A nanobody against ribosome-binding factor A

The starting design is a 117-residue nanobody modelled against ribosome-binding factor A from a Clostridia bacterium, with all three CDR loops touching the target. Every structure and outcome here is a computed prediction, and none has been checked by experiment.

Target sequence: MPNIDRVNSELQKHISEIIMHELRDPRLCGILTVIEVRTTNDLSYARVHVSYYGDEDKRKAVFDALKSSVNYIRRLLKTRVLLRNIPTLQIVEDTSAEYSVRISKIIDEATKNLKDDENI

Starting nanobody: DVQLVESGGGVVQPGGSLRLSCVASGYPINRLLVGWYRQAPGKEREKVAHILFASRIEYADSAKGRFTISRDESKNTVYLQMNSLRPEDTAAYYCRAINVFLGTSYWGQGTLVTVSS

A model of the two together, with the target as the first chain:
Amino acid sequence: MPNIDRVNSELQKHISEIIMHELRDPRLCGILTVIEVRTTNDLSYARVHVSYYGDEDKRKAVFDALKSSVNYIRRLLKTRVLLRNIPTLQIVEDTSAEYSVRISKIIDEATKNLKDDENI
Amino acid sequence: DVQLVESGGGVVQPGGSLRLSCVASGYPINRLLVGWYRQAPGKEREKVAHILFASRIEYADSAKGRFTISRDESKNTVYLQMNSLRPEDTAAYYCRAINVFLGTSYWGQGTLVTVSS
Repeated sequence: MPNIDRVNSELQKHISEIIMHELRDPRLCGILTVIEVRTTNDLSYARVHVSYYGDEDKRKAVFDALKSSVNYIRRLLKTRVLLRNIPTLQIVEDTSAEYSVRISKIIDEATKNLKDDENI
Repeated sequence: DVQLVESGGGVVQPGGSLRLSCVASGYPINRLLVGWYRQAPGKEREKVAHILFASRIEYADSAKGRFTISRDESKNTVYLQMNSLRPEDTAAYYCRAINVFLGTSYWGQGTLVTVSS
């Protein structure tokens, strides 16, 4: 039996990289974060929890684009992870306020440390 | 790899206006935190404005009411409209893009703004 925690971690890493670097759909904007991946024990299905930080009027289009990309994401996963079966992906929107607070703090820190980022 | 090119600087009289442009290549600008910074001779580089998306815009106190940051996703470009310019706005203006997920930032080469009578 595969270690499902390792499977979830591997999928989270690679799905995050694919979303950031491989998806070209112009509807994608803002910051998309894969919060967690929950895979069934038989590796048939994986729920991919994604949070969006961006303009609220763009949210629907962003998730429509992401959902339309699941087959492409799955195809790329087949060449990037060593699993006996690559699960069918279901995108699940994470709407928790906790994530918005965390990303706001990361943004504040990134813009606060100008003097430390003096590699001019 | 993200590359940023600024333009639009020049010499202008006090009270005048300039529009700076920052063209990005290599990554969609609407997925980056983009801002303008400036550095006058002998001073530290300071933040002027940032945009992540239309409802997330921040300005430094020195810029509020006079400067407007905006973007055009179809041209992968961020603008800084500078109105009511003052001699103390004289500086090199730099575009900075931050990939918040990776924690990496990129700088343009800068464009010079001189405000003098």

Numbering runs sequentially along each chain, with no antibody scheme. CDR1 hydrogen-bonds to the target's backbone at Met20, Leu23 and Gly30. CDR2 lies against the target's Ile31, Tyr53, Gly54 and Asp55. CDR3 covers Met20 on one helix and Ile106, Ile107 and Ala110 on another, while the framework reaches Leu114. Substitutions are always in the binder, and each variant is compared with the baseline, the best design up to that point.

The first variant combines L52W and V100T. The binder's Leu52 packs on the target's Ile31, Tyr53 and Ile107, and its Val100 on Ile31, Ile106 and Ile107. Taken as a pair, the substitutions appear to disfavor predicted binding strongly. The variant cannot be placed reliably on the target. Tryptophan may be too bulky, or threonine's hydroxyl may be ill suited to a patch of isoleucines; the two effects are not separated.

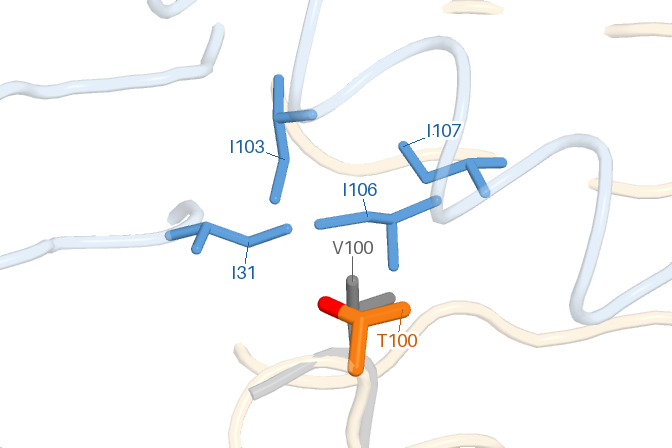
V100T, laid onto the earlier design's pose, near target Ile31, Ile106 and Ile107, with the old side chain gray, the new one orange and target residues blue. Throughout, dashed lines are the polar contacts of just the one model drawn; the text counts only contacts that most of the models share.

S55D changes a CDR2 serine that hydrogen-bonds to the target's Asp55 through both backbone and side chain. With S55D, the modelled complex seems more loosely bound, and its arrangement becomes uncertain. Trading a hydroxyl donor for a carboxylate beside another carboxylate is a plausible cost, at least with CDR2 as it stands here.

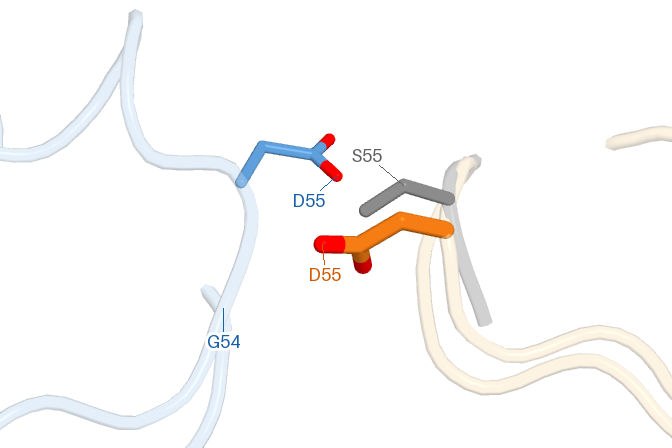
S55D beside target Gly54 and Asp55.

R31M and F53R come next. The binder's Arg31 hydrogen-bonds to the backbone of target Leu23, and its Phe53 rests on Tyr53, Gly54 and Asp55. Predicted affinity is much lower than the baseline's, with no dependable binding geometry. Methionine cannot replace arginine's hydrogen bond, which may be the cause, though the long, charged arginine at 53 could also contribute.

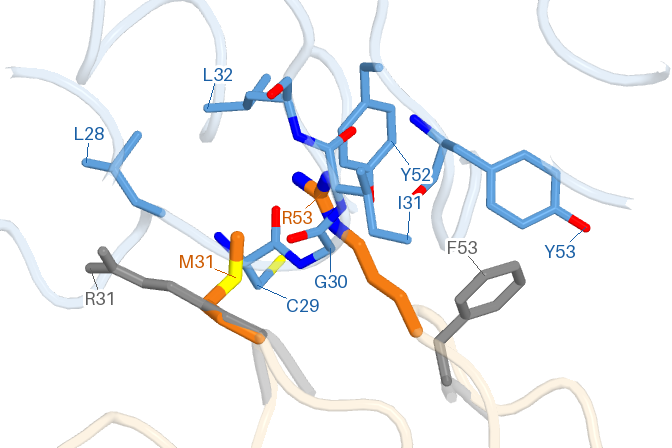
R31M and F53R, laid onto the earlier design's pose, with target Leu28 to Leu32 and Tyr53.

N30P replaces a CDR1 asparagine that touches the target's Cys29 and shares a backbone hydrogen bond with Gly30. The predicted outcome for engagement of the target is essentially no change. Proline keeps both contacts, suggesting that they depend little on the asparagine side chain. The binder's Arg31 adds contacts with Cys29 and the Ile19 backbone, while its Arg45 leaves Ile120. The starting design remains the baseline.

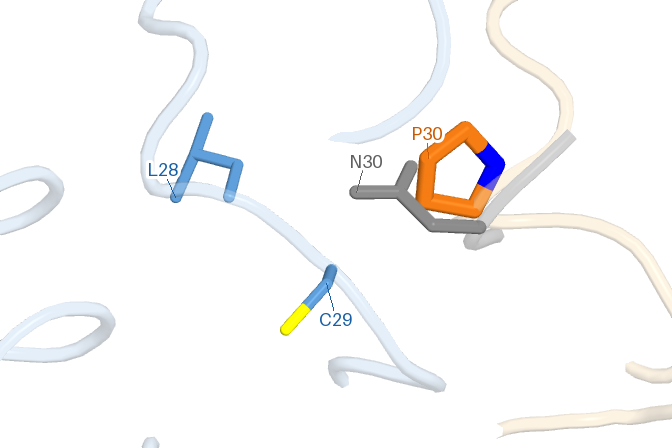
N30P next to target Leu28 and Cys29.

R31I alters only the binder arginine that bonds to the target's Leu23 backbone. Taken on its own, it appears to disfavor binding strongly in the prediction, and no clear pose emerges. Isoleucine is short, branched and has no side-chain donor, so the likely loss is arginine's ability to reach into the target loop and bond to a carbonyl.

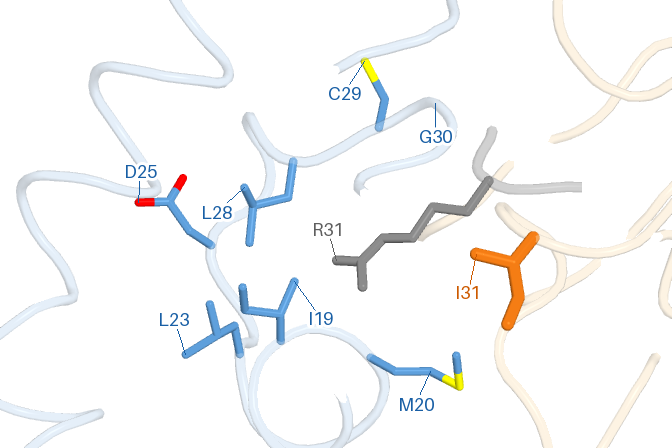
R31I facing target Ile19, Met20, Leu23 and Cys29.

Y27T and F101D both concern the target's Met20: the binder's Tyr27 hydrogen-bonds to its backbone, and Phe101 packs against it. With these substitutions, the modelled complex seems far more loosely bound. The nanobody's position is left unresolved. Threonine probably lacks tyrosine's reach, and aspartate would bring charge to a nonpolar contact; either could be responsible.

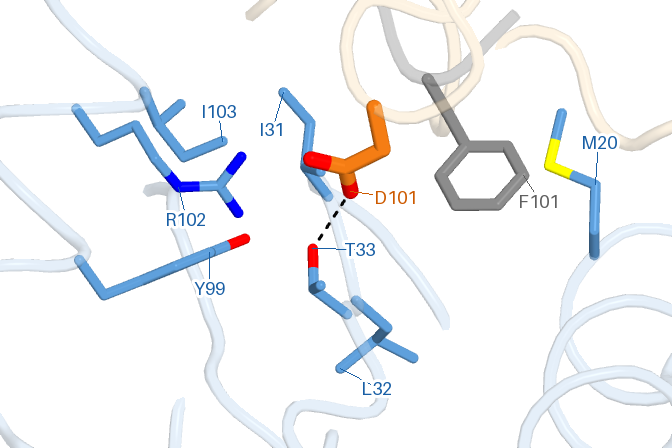
F101D near target Met20, Ile31 and Thr33.

Y27H is paired with S55A. The binder's Tyr27 bonds to the target's Met20 backbone, and its Ser55 to Asp55. Predicted affinity is lower than the baseline's, and the model offers no trustworthy pose. Histidine is shorter than tyrosine and alanine has no hydroxyl, so hydrogen bonding may suffer at either site.

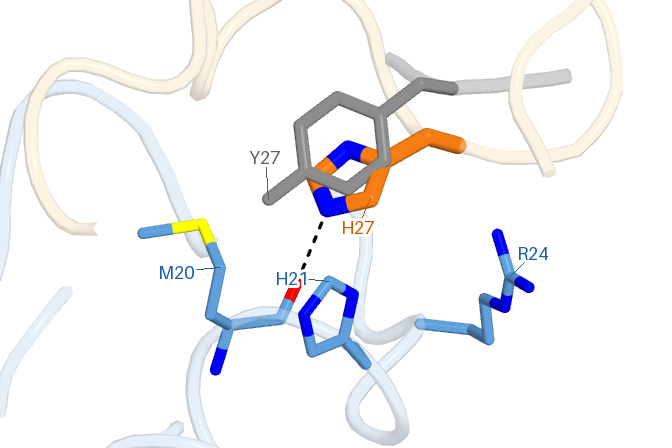
Y27H near target Met20, His21 and Arg24.

L33F and V100L enlarge two hydrophobic binder residues. Leu33 touches the target's Ile107, and Val100 touches Ile31, Ile106 and Ile107. The computed outcome for target engagement is about even. Phe33 extends to Thr111 while keeping Ile107, Leu100 keeps Ile31 and Ile107 but loses Ile106, and the binder's Arg31 picks up the Ile19 backbone. The patch seems to accept somewhat larger nonpolar groups without rewarding them, and neither substitution is kept.

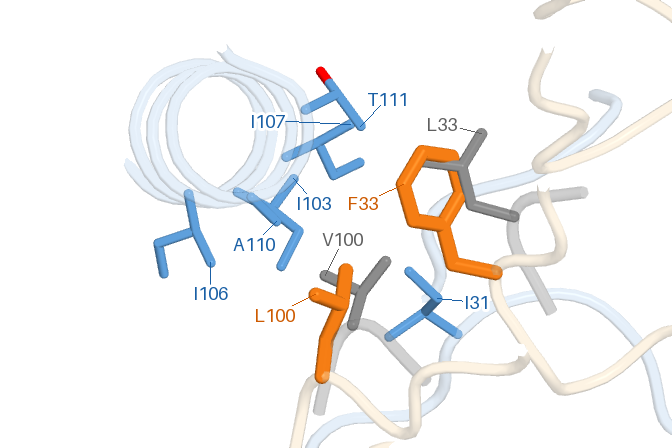
V100L and L33F against target Ile31, Ile106, Ile107 and Thr111.

S55Q and R56L change neighbors in CDR2. Ser55 bonds to the target's Asp55, while Arg56 hydrogen-bonds to Tyr53 and forms a salt bridge with Asp108. Taken together, they appear to disfavor predicted binding strongly, leaving no credible placement. Glutamine may be too long for serine's close contact, and leucine offers no polar group to the target, but the blame cannot be divided.

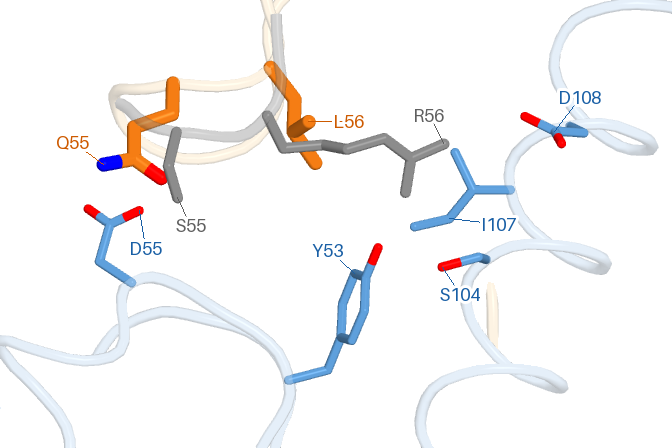
R56L and S55Q with target Tyr53, Asp55 and Asp108.

Y27L and F53Y replace the binder tyrosine bonded to the target's Met20 backbone and the phenylalanine lying on Tyr53, Gly54 and Asp55. With this pair, the modelled complex seems more loosely bound, and how the chains meet is uncertain. Leucine cannot make the side-chain hydrogen bond, a possible cause, although the added hydroxyl at 53 is not ruled out.

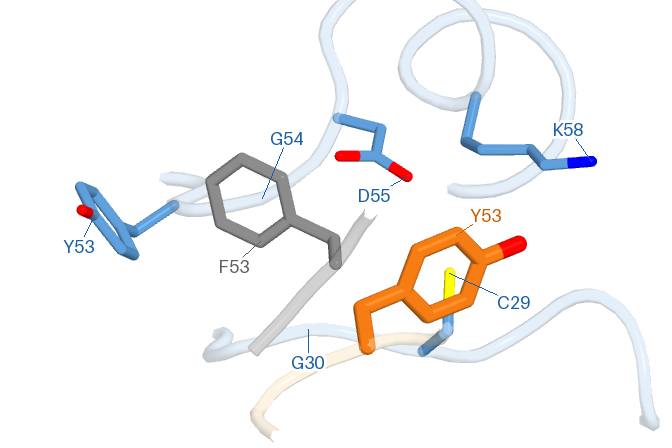
F53Y near target Tyr53, Gly54 and Asp55.

L52S comes with F53L. The binder's Leu52 contacts the target's Ile31, Tyr53 and Ile107, and its Phe53 covers Tyr53 through Asp55. Predicted affinity falls far below the baseline's, and the model does not settle on a pose. Serine at 52 would leave a hydrophobic surface poorly covered, a reasonable explanation even though position 53 changes too.

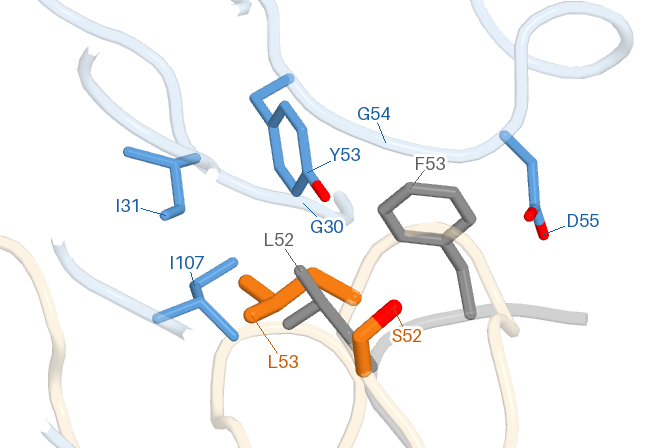
F53L and L52S near target Ile31, Tyr53, Asp55 and Ile107.

F101L and L102F swap adjacent CDR3 side chains, both of which pack on the target's Met20. The predicted outcome for engagement of the target is an improvement. Leu101 now lies on Ile31 and Thr33, while Phe102 covers Met20. The pair apparently divides the surface more usefully, with leucine on the strand and the ring on the helix. Both are carried into the new baseline.

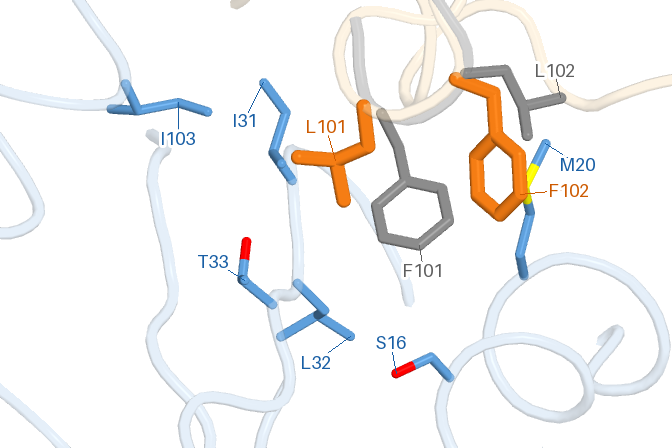
F101L and L102F with target Ser16, Met20, Ile31 and Thr33.

N99D changes a CDR3 asparagine that, in this baseline, rests against the target's Met20. Taken on its own, N99D appears to favor binding in the prediction. Aspartate keeps that contact, the binder's Phe102 extends to Ser16, and its Arg31 gains a hydrogen bond to the Ile19 backbone. No salt bridge to the target accounts for the gain, so the effect may be indirect, through the way the loops settle. N99D joins the baseline.

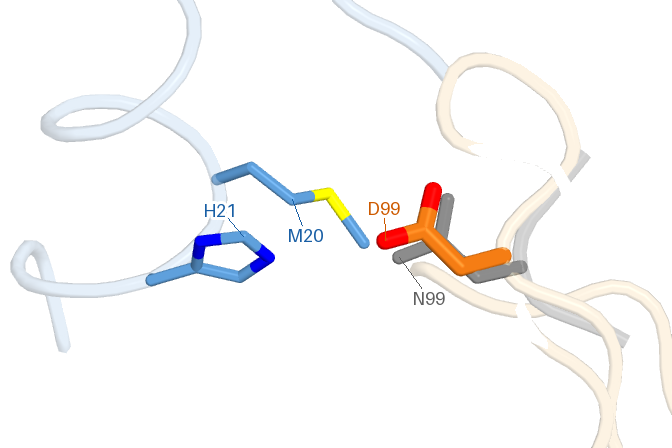
N99D beside target Met20 and His21.

F53S and R56H return to CDR2. The binder's Phe53 packs on the target's Tyr53, Gly54 and Asp55, and its Arg56 at this stage hydrogen-bonds to Tyr53. With these substitutions, the modelled complex seems more tightly bound. Ser53 hydrogen-bonds to Asp55, and His56 packs on Tyr53 and Gly54. Elsewhere, the binder's Arg96 loses a bond to the Asn113 backbone and Ile98 leaves Ala110. A hydroxyl probably suits the aspartate better than a phenyl ring does, while histidine takes over the packing. The credit belongs to the pair, and both are kept.

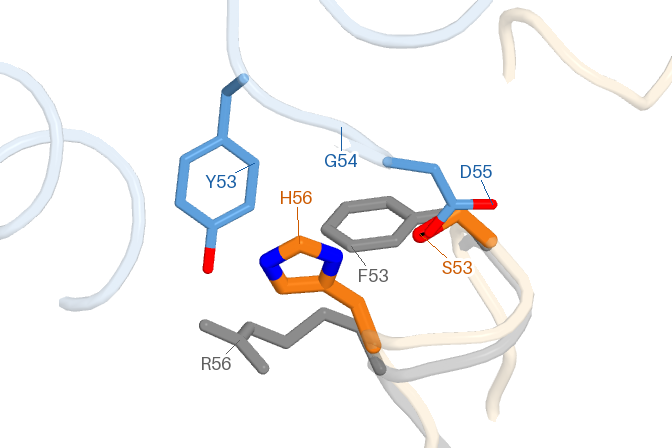
R56H and F53S against target Tyr53, Gly54 and Asp55.

S55D is now tried in the remodelled CDR2, where the binder's Ser55 still bonds to the target's Asp55 through backbone and side chain. Predicted affinity is similar to the baseline's. The new aspartate keeps the backbone bond and packs on the target aspartate, but loses the side-chain bond and puts like charges close together. The binder's Arg45, Lys47 and Ile98 gain contacts with Leu114, Asn113 and Ala110 respectively, while Tyr37 leaves Leu114. The improved interface, perhaps helped by Ser53, seems to absorb a substitution that was costly earlier. Ser55 stays.

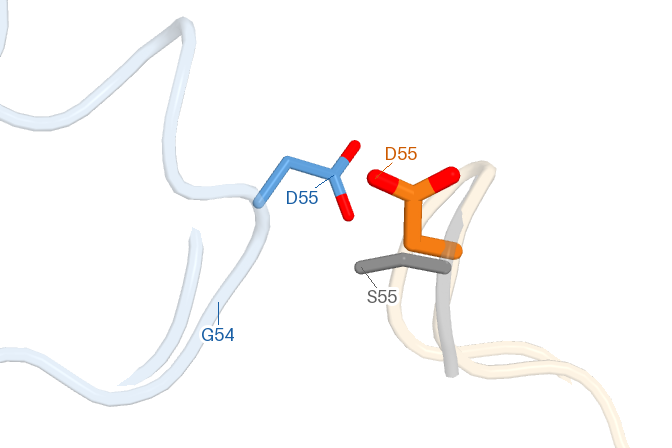
S55D in the remodelled CDR2, beside target Gly54 and Asp55.

R31I is combined with S55T. The binder's Arg31 now bonds to the backbones of target Ile19 and Leu23 and packs on Leu28 and Cys29, while Ser55 bonds to Asp55. The predicted outcome for engagement of the target is a loss. Thr55 preserves serine's hydrogen bonds, whereas Ile31 only packs on Met20 and Cys29. The binder's Tyr27 shifts its bond from the Met20 backbone to His21, and Asn30 gains one to the Leu28 backbone. Given the earlier result for R31I alone, losing arginine is the likelier cause. The baseline is unchanged.

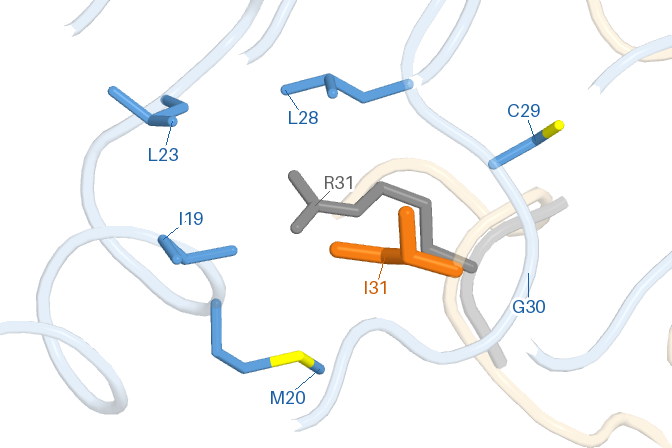
R31I with target Ile19, Met20, Leu23, Leu28 and Cys29.

The best design overall carries F53S, R56H, N99D, F101L and L102F. It is predicted to bind far better than the starting nanobody, with a confidently modelled interface.

Final nanobody: DVQLVESGGGVVQPGGSLRLSCVASGYPINRLLVGWYRQAPGKEREKVAHILSASHIEYADSAKGRFTISRDESKNTVYLQMNSLRPEDTAAYYCRAIDVLFGTSYWGQGTLVTVSS

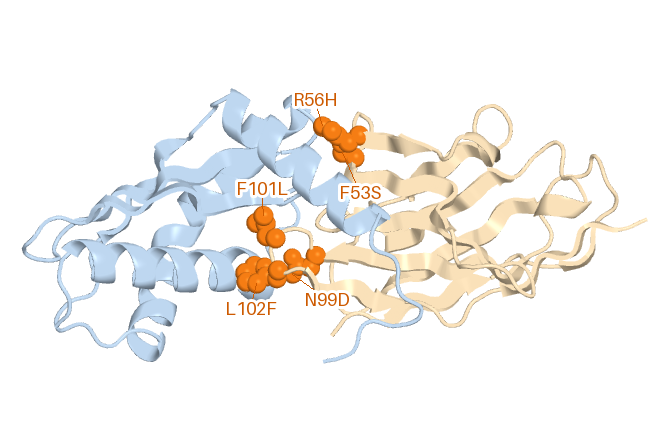
The final complex, with the target pale blue, the binder pale orange and side chains that differ from the start as orange spheres.

The predictions favor a binder that hydrogen-bonds to the target's exposed backbone around Ile19 to Leu23 and covers the nonpolar surfaces nearby. Arginine at binder position 31 is the best-supported requirement. Tyr27 also looks worth keeping, although it was only changed alongside other residues. Medium-sized hydrophobic side chains at 33, 52 and 100 suit the patch around the target's Ile31 and Ile107. In CDR3, the favored arrangement is Asp99 and Phe102 at the target's Met20, with Leu101 on Ile31 and Thr33. In CDR2, it is small hydroxyl side chains at 53 and 55 facing the target's Asp55, with His56 on Tyr53.

The predictions argue against nonpolar replacements for the binder's Arg31 and, less firmly because they came in pairs, against polar groups at 52, 100 or 101 and tryptophan at 52. Aspartate at binder position 55 is at best tolerated, and neither proline at 30 nor extra bulk at 33 and 100 brings a predicted gain.